# Nanobody variants against a RelE/ParE family toxin

The target was a type II toxin-antitoxin system RelE/ParE family toxin.

Target sequence: MYQIQYSKSFAASLSKTINYWEKQLKLSDKAITKYVSLIYRNINLLSEYPYISEDVSKKYHFNKSTYRITIGNQYCIFYRVDEHKKIVQIGSLFNNRQMRIKF

Starting nanobody, numbered sequentially along the chain: EVQLVESGGGLVQPGGSLTLSCAASGFSLRIYSGAWYRQAPGKKRELVAGIDFLGITNYMDSVKGRFTISRDNAKNSVYLQMNSLRAEDTAVYYCAAKDIFFPTLEYWGQGTLVTVSS

Predicted starting complex, target first:
Amino acid sequence: MYQIQYSKSFAASLSKTINYWEKQLKLSDKAITKYVSLIYRNINLLSEYPYISEDVSKKYHFNKSTYRITIGNQYCIFYRVDEHKKIVQIGSLFNNRQMRIKF
Amino acid sequence: EVQLVESGGGLVQPGGSLTLSCAASGFSLRIYSGAWYRQAPGKKRELVAGIDFLGITNYMDSVKGRFTISRDNAKNSVYLQMNSLRAEDTAVYYCAAKDIFFPTLEYWGQGTLVTVSS
């Protein structure tokens, strides 16, 4: 199994997204908790299935192999795999309409 | 300013009940697990009860069936309902919160005293 490592960019983007859901979209606490739970479950699948998604490094102009998981129908999370150390590195959470997002 | 503030401690007779409250300010408990710890004089601090962000609970054996941990994200709070209190439950009770993604990021309250005595 692979170990999951969360980046500072994930922490920052998650915080911004939760704030957007609460302040702009006025989502209920129950709805926000469901989204966070969905994020948590999808990331944890990568500990067993790190290559479940396609390499998207060309699409987003990354110099390293970079993968993307989808959260619901609107959000994505970048990740990278260190095969030698058996680590999955979790990058930014972003809206799937965005391009040119930093890892 | 980030804080956890406990309340609800006090003096109670054996067999009595108390509810402890832990209110967070300056951050949202929504992505944190919560826990109650206690420390009696001269003893090591011990985990009493935990609750994760989904509401799944765990308890130390000596309090199972007597204590109930709960959370209310709308009130940004964690609670400990203590029933059937015994003298051995006398301790300072501490609330703690740990980020589910960054578990080394944790916050602690200052504690609230519970005394069980006749």

Every structure and binding outcome here was computed; none was measured in a laboratory.

## F53L/F101G

Let's begin with two binder phenylalanines. F53, in CDR2, rested on the target's helical V36 and S37, while F101, in CDR3, lay against target Y6, F10, L14 and Y40. The F53L/F101G variant was predicted to engage the target less strongly than its parent, the starting design, which stayed. No reliable pose emerged. Losing both rings probably removed much of the hydrophobic contact.

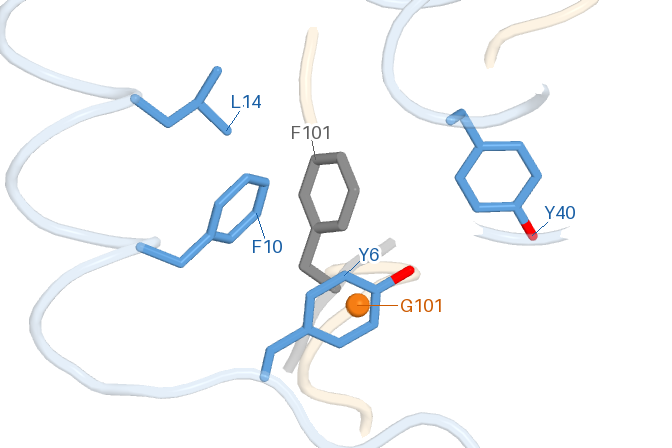
F101G is overlaid on the parent's pose near target Y6, F10, L14 and Y40, with the old side chain gray, the new residue orange and the target blue. The close-ups each come from a single predicted structure, whose polar contacts are dashed; some don't hold up in repeat predictions, and the text doesn't count them.

## F53L/L54V/I100M

This step paired F53L with L54V and I100M, at binder positions that only grazed target S37 and Y40, respectively. It seemed from the calculations that the variant bound less strongly than the parent. Its placement was uncertain, but leucine may have covered target V36 less well than the ring did.

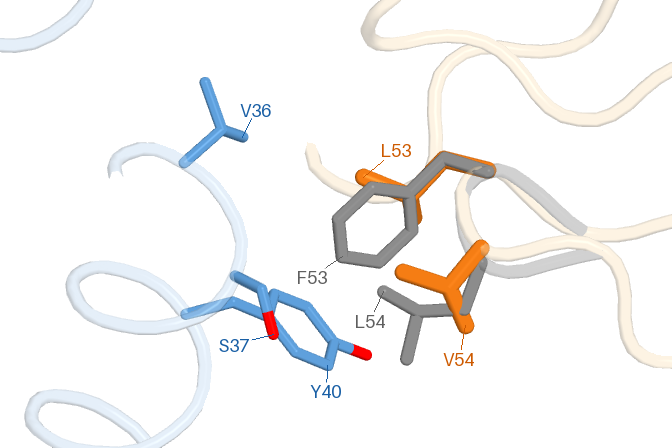
F53L/L54V is overlaid on the parent's pose beside target V36, S37 and Y40.

## R30L/F53D/F101G

Now consider CDR1, where R30 formed a salt bridge with target D29 and leaned on I32. When R30L/F53D/F101G was assessed, predicted binding was weaker than the parent's, with no dependable pose. Giving up a charge pair and two rings could explain that, though their shares could not be separated.

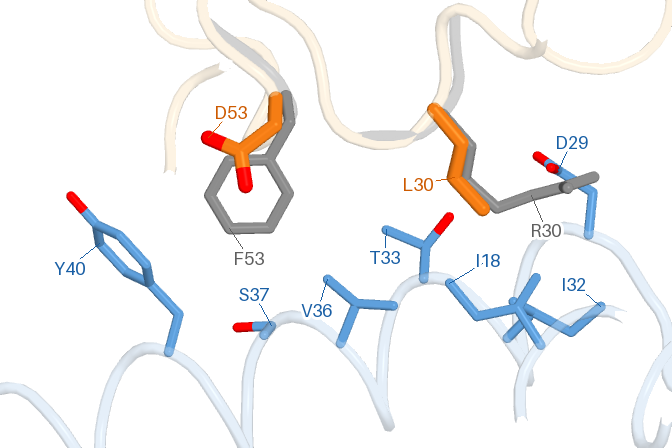
R30L/F53D is overlaid on the parent's pose near target D29, I32, V36 and S37.

## I31V/L54E

I31V shortened a CDR1 side chain lying against target L14 and V36, and L54E put an acid where leucine had brushed S37. The variant engaged the target more strongly in the model and became the parent.

V31 only skimmed target I18 and V36, but E54 hydrogen-bonded to S37, and binder I100 settled onto target Y40. A polar partner plausibly suited the serine hydroxyl, although neither change was tested alone.

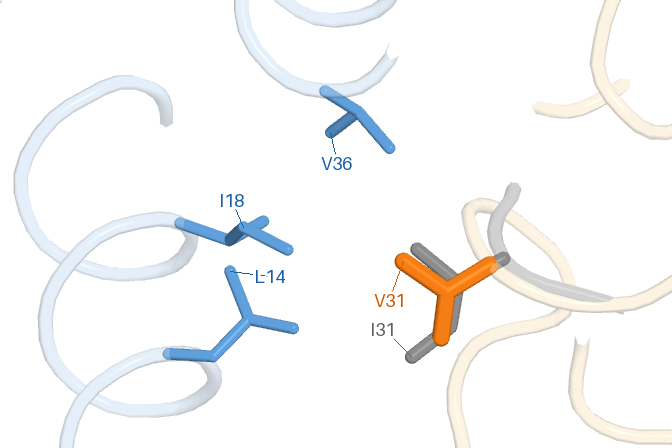
I31V is shown with target L14, I18 and V36.

## E54H/F101I

E54H replaced that partner of target S37, and F101I replaced a ring now touching target Y6, F10, L14, V36, I39 and Y40. The variant appeared, by prediction, to bind far less strongly than the parent. It had no trustworthy pose; perhaps a branched side chain could not fill the space of a flat ring.

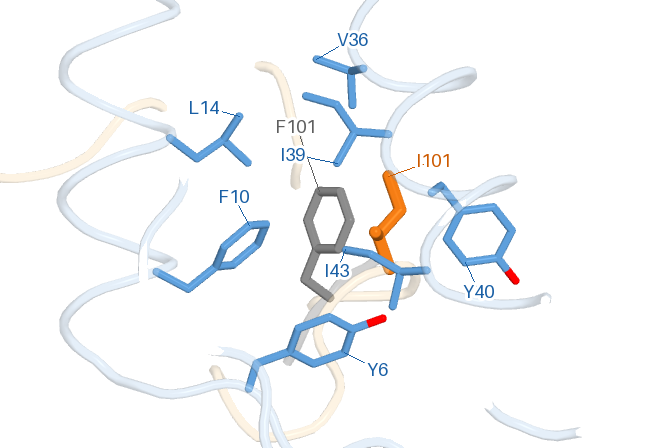
F101I is shown among target Y6, F10, L14, I39 and Y40.

## F53H/E54H/F101I

Here the same two changes came with F53H, a more polar ring for the position over target V36 and S37. Computed binding was far weaker than the parent's, and the geometry was unresolved. The extra histidine evidently did not make up for the other two changes.

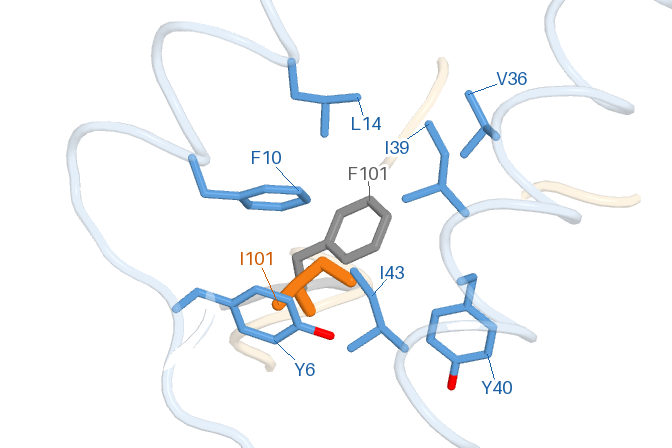
F101I is overlaid on the parent's pose among target Y6, F10, L14 and Y40.

## R30Q/F102V

R30Q neutralized the binder arginine, by now paired with both target E22 and D29. F102V shrank a CDR3 residue lying on target Y6 and A11. The variant was predicted to engage far less strongly than the parent. It could not be placed reliably, so lost charge pairing and lost aromatic contact both remained plausible causes.

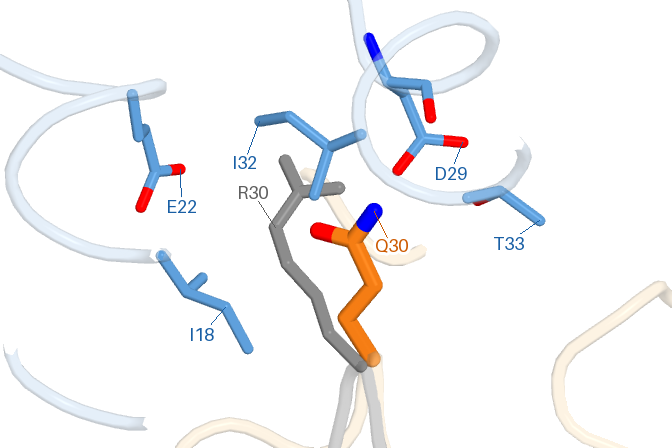
R30Q is overlaid on the parent's pose near target E22, D29 and I32.

## F53N/E54R/F101L

F53N and E54R altered both CDR2 neighbours of target S37, while F101L put leucine at the position facing target F10 and L14. It seemed from the model that this variant bound far less strongly than the parent. No clear pose emerged; removing two rings and reversing a charge may each have contributed.

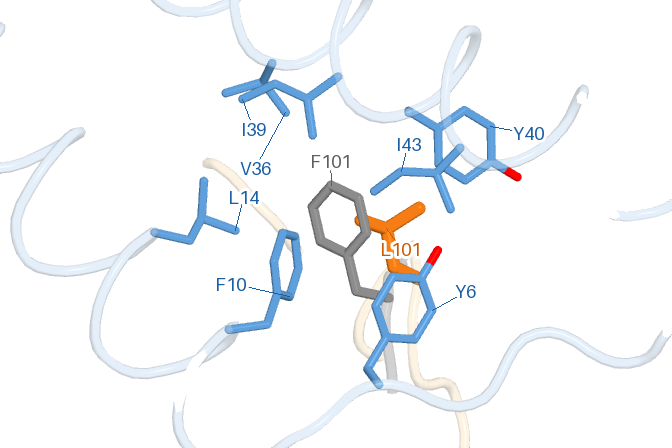
F101L is overlaid on the parent's pose among target Y6, F10, L14 and Y40.

## R30I/F102Y

R30I removed the charge facing target E22 and D29, and F102Y added a hydroxyl to the ring on target Y6 and A11. On assessment, predicted binding fell far below the parent's, without a credible pose. Isoleucine offered the acids no polar partner, a likely cost, though the hydroxyl may also have interfered.

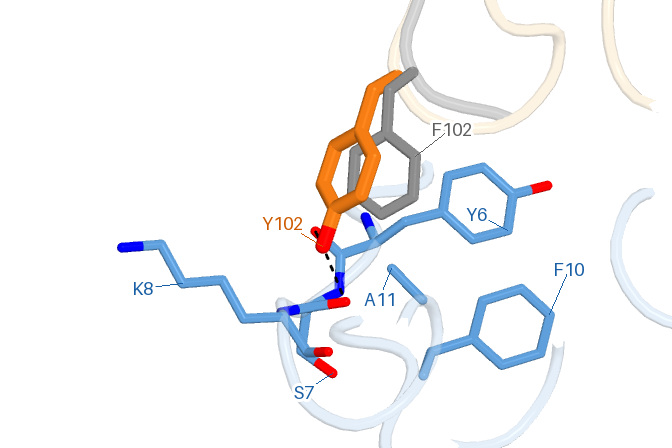
F102Y is shown beside target Y6, S7, F10 and A11.

## F53L/F101L

What about exchanging rings for leucines? F53L/F101L kept hydrophobic side chains facing target V36 and the patch around F10. The variant was predicted to engage far less strongly than the parent, and its position was uncertain. This suggested that at least one site needed the size or flatness of phenylalanine as well as its greasiness.

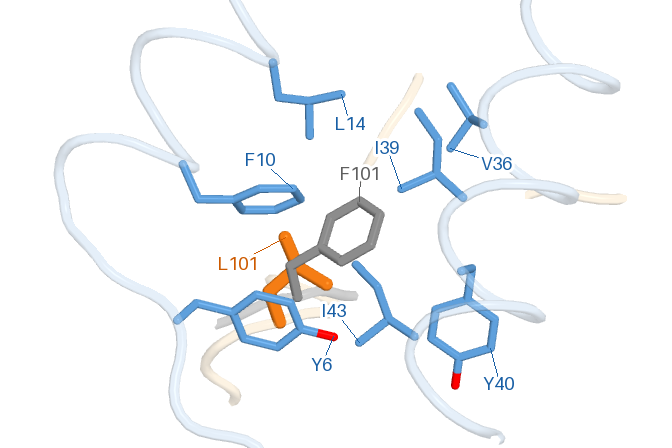
F101L is overlaid on the parent's pose near target F10, V36, I39 and Y40.

## F101K/F102M

F101K/F102M replaced both CDR3 rings touching target Y6 with flexible chains. In the calculations, the variant seemed to bind far less strongly than the parent. No convincing pose was found, but burying a charged lysine among nonpolar residues would probably have been expensive.

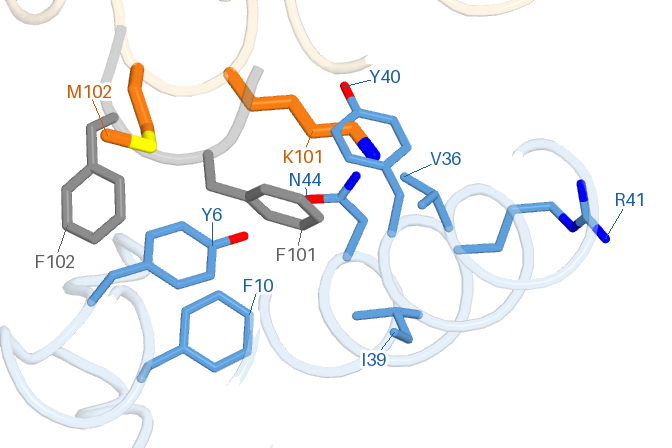
F101K/F102M is overlaid on the parent's pose near target Y6, F10 and Y40.

## V31T/F101Y

V31T/F101Y introduced two hydroxyls, one where binder V31 skimmed target I18 and V36, the other on the ring against F10, L14 and I39. Modelled binding was far weaker than the parent's, with no settled pose. Keeping an aromatic ring was not enough here, perhaps because these nonpolar surfaces offered a hydroxyl little in return for shedding water.

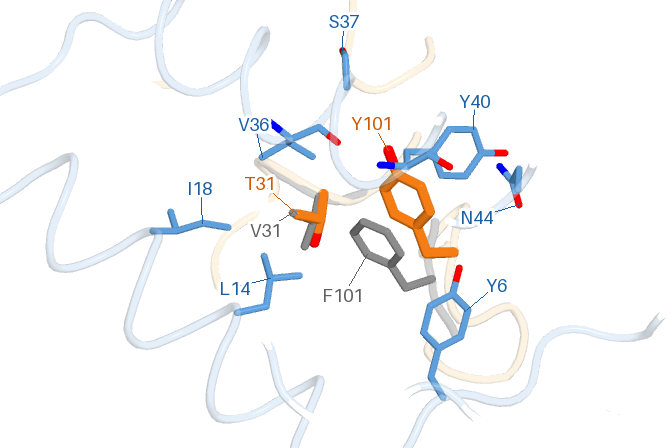
V31T/F101Y is overlaid on the parent's pose near target Y6, L14, I18, V36 and Y40.

## V31L/E54L

V31L enlarged the side chain near target I18 and V36, while E54L removed the hydrogen bond to S37. The variant was predicted to engage about as strongly as the parent, which was kept.

L31 sat firmly against target I18 and V36, whereas L54 only brushed T33 and S37. Binder I100 lost its contact with target Y40, and F101 its contact with I39. Gains and losses may have cancelled.

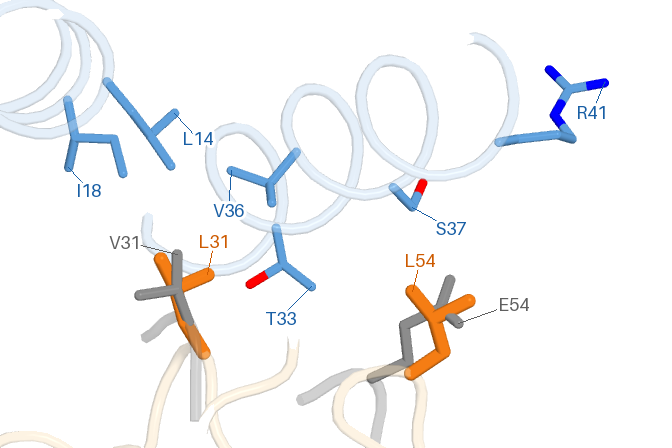
V31L/E54L is shown with target I18, T33, V36 and S37.

## S33D/D99N

S33D in CDR1 and D99N in CDR3 changed two binder residues with no consistent target contact. The predictions suggested that this variant bound far more strongly than the parent, and it was carried forward.

Neither new residue held a steady contact either, so the contacts did not explain the gain. Moving a negative charge between loops might have favored their binding shape, but that is conjecture.

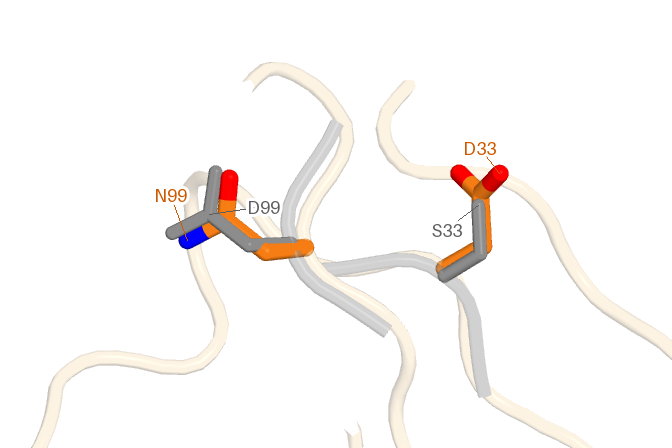
S33D/D99N is shown with no target residue close enough to draw.

## R30H/I100V

R30H replaced the arginine bridging target E22 and D29, and I100V trimmed the side chain on target Y40. Predicted binding came out far weaker than the parent's.

H30 hydrogen-bonded to target D29 and touched I32, V100 still met Y40, and binder F101 gained contact with V36. Both salt bridges were gone, however, and leaving target E22 without a partner seemed the likeliest cost.

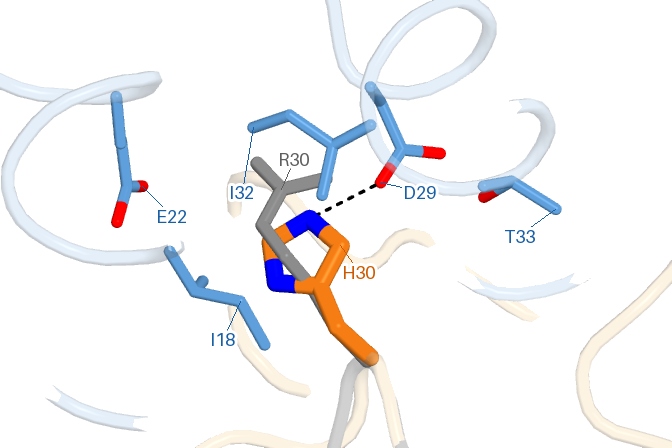
R30H is shown with target E22, D29 and I32.

## S28R/R30Y/V31I

S28R/R30Y/V31I reworked CDR1, where S28 had no lasting contact, R30 paired with the two target acids, and V31 now rested on target V36. The variant engaged more strongly in the model and became the parent.

R28 formed a salt bridge with target E22. Y30 hydrogen-bonded to E22 and D29 while lying against them, I18 and I32, and the restored I31 reached target L14 and V36. The loop probably benefited from keeping a charge pair while adding nonpolar contact, though no single change could take the credit.

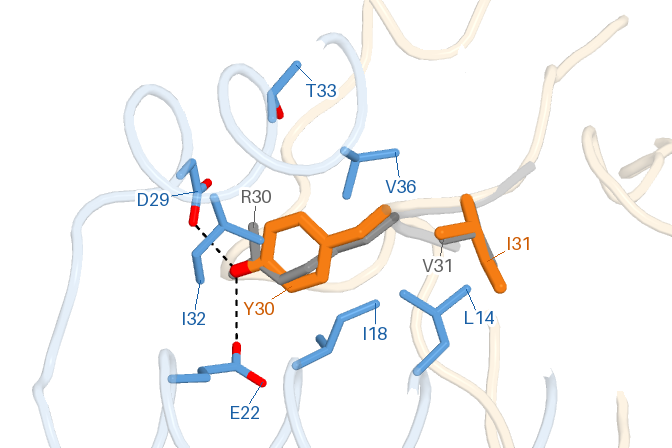
R30Y/V31I is shown with target L14, I18, E22, D29, I32 and V36.

## Y30R/I31L

Y30R exchanged that tyrosine for arginine, and I31L reshaped the side chain on target L14 and V36. It seemed, computationally, that the variant bound less strongly than the parent, which stayed.

R30 bridged both target acids and touched I32, while L31 met I18 and V36 but not L14. Binder E54 and F101 gained packing against target S37 and V36, respectively. Those contacts apparently did not repay the loss of the broad tyrosine surface, the L14 contact, or both.

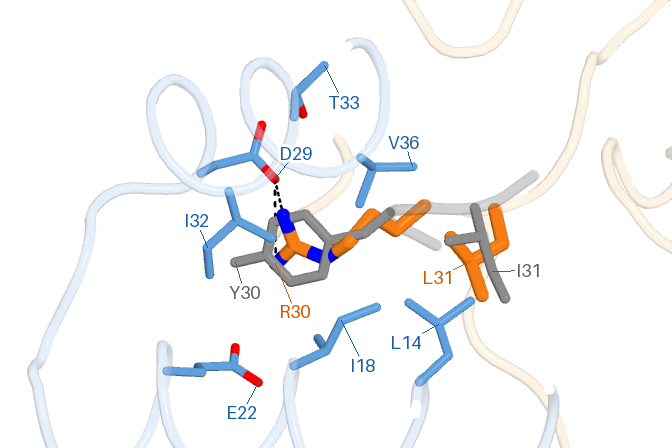
Y30R/I31L is shown with target L14, I18, E22, D29 and V36.

## S28R/R30Y/S33D/L54E/D99N

The best design overall carried these five changes. It had a confidently modelled interface and was predicted to bind far more strongly than the start.

Final sequence: EVQLVESGGGLVQPGGSLTLSCAASGFRLYIYDGAWYRQAPGKKRELVAGIDFEGITNYMDSVKGRFTISRDNAKNSVYLQMNSLRAEDTAVYYCAAKNIFFPTLEYWGQGTLVTVSS

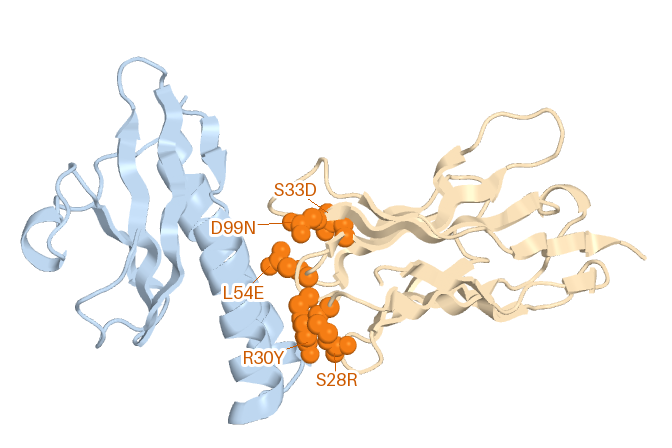
The final complex is shown with the target pale blue, the binder pale orange and the side chains that differ from the start as orange spheres.

So what did this target want? The predictions favored three binder phenylalanines: F101 against target Y6, F10, L14, I39 and Y40, F102 on Y6 and A11, and F53 on V36, S37 and Y40. Aliphatic side chains at binder positions 31 and 100 completed that hydrophobic surface.

Around it, they favored polar partners: binder R28 for target E22, Y30 for E22 and D29, and E54 for S37 and, through a salt bridge, R41, although position 54 also tolerated leucine alongside L31. They strongly favored the binder pair D33 and N99, despite its lack of steady target contact.

The things to avoid, judging from combined changes, were replacing any of the three phenylalanines, even with leucine or tyrosine, and leaving target E22 and D29 without polar partners.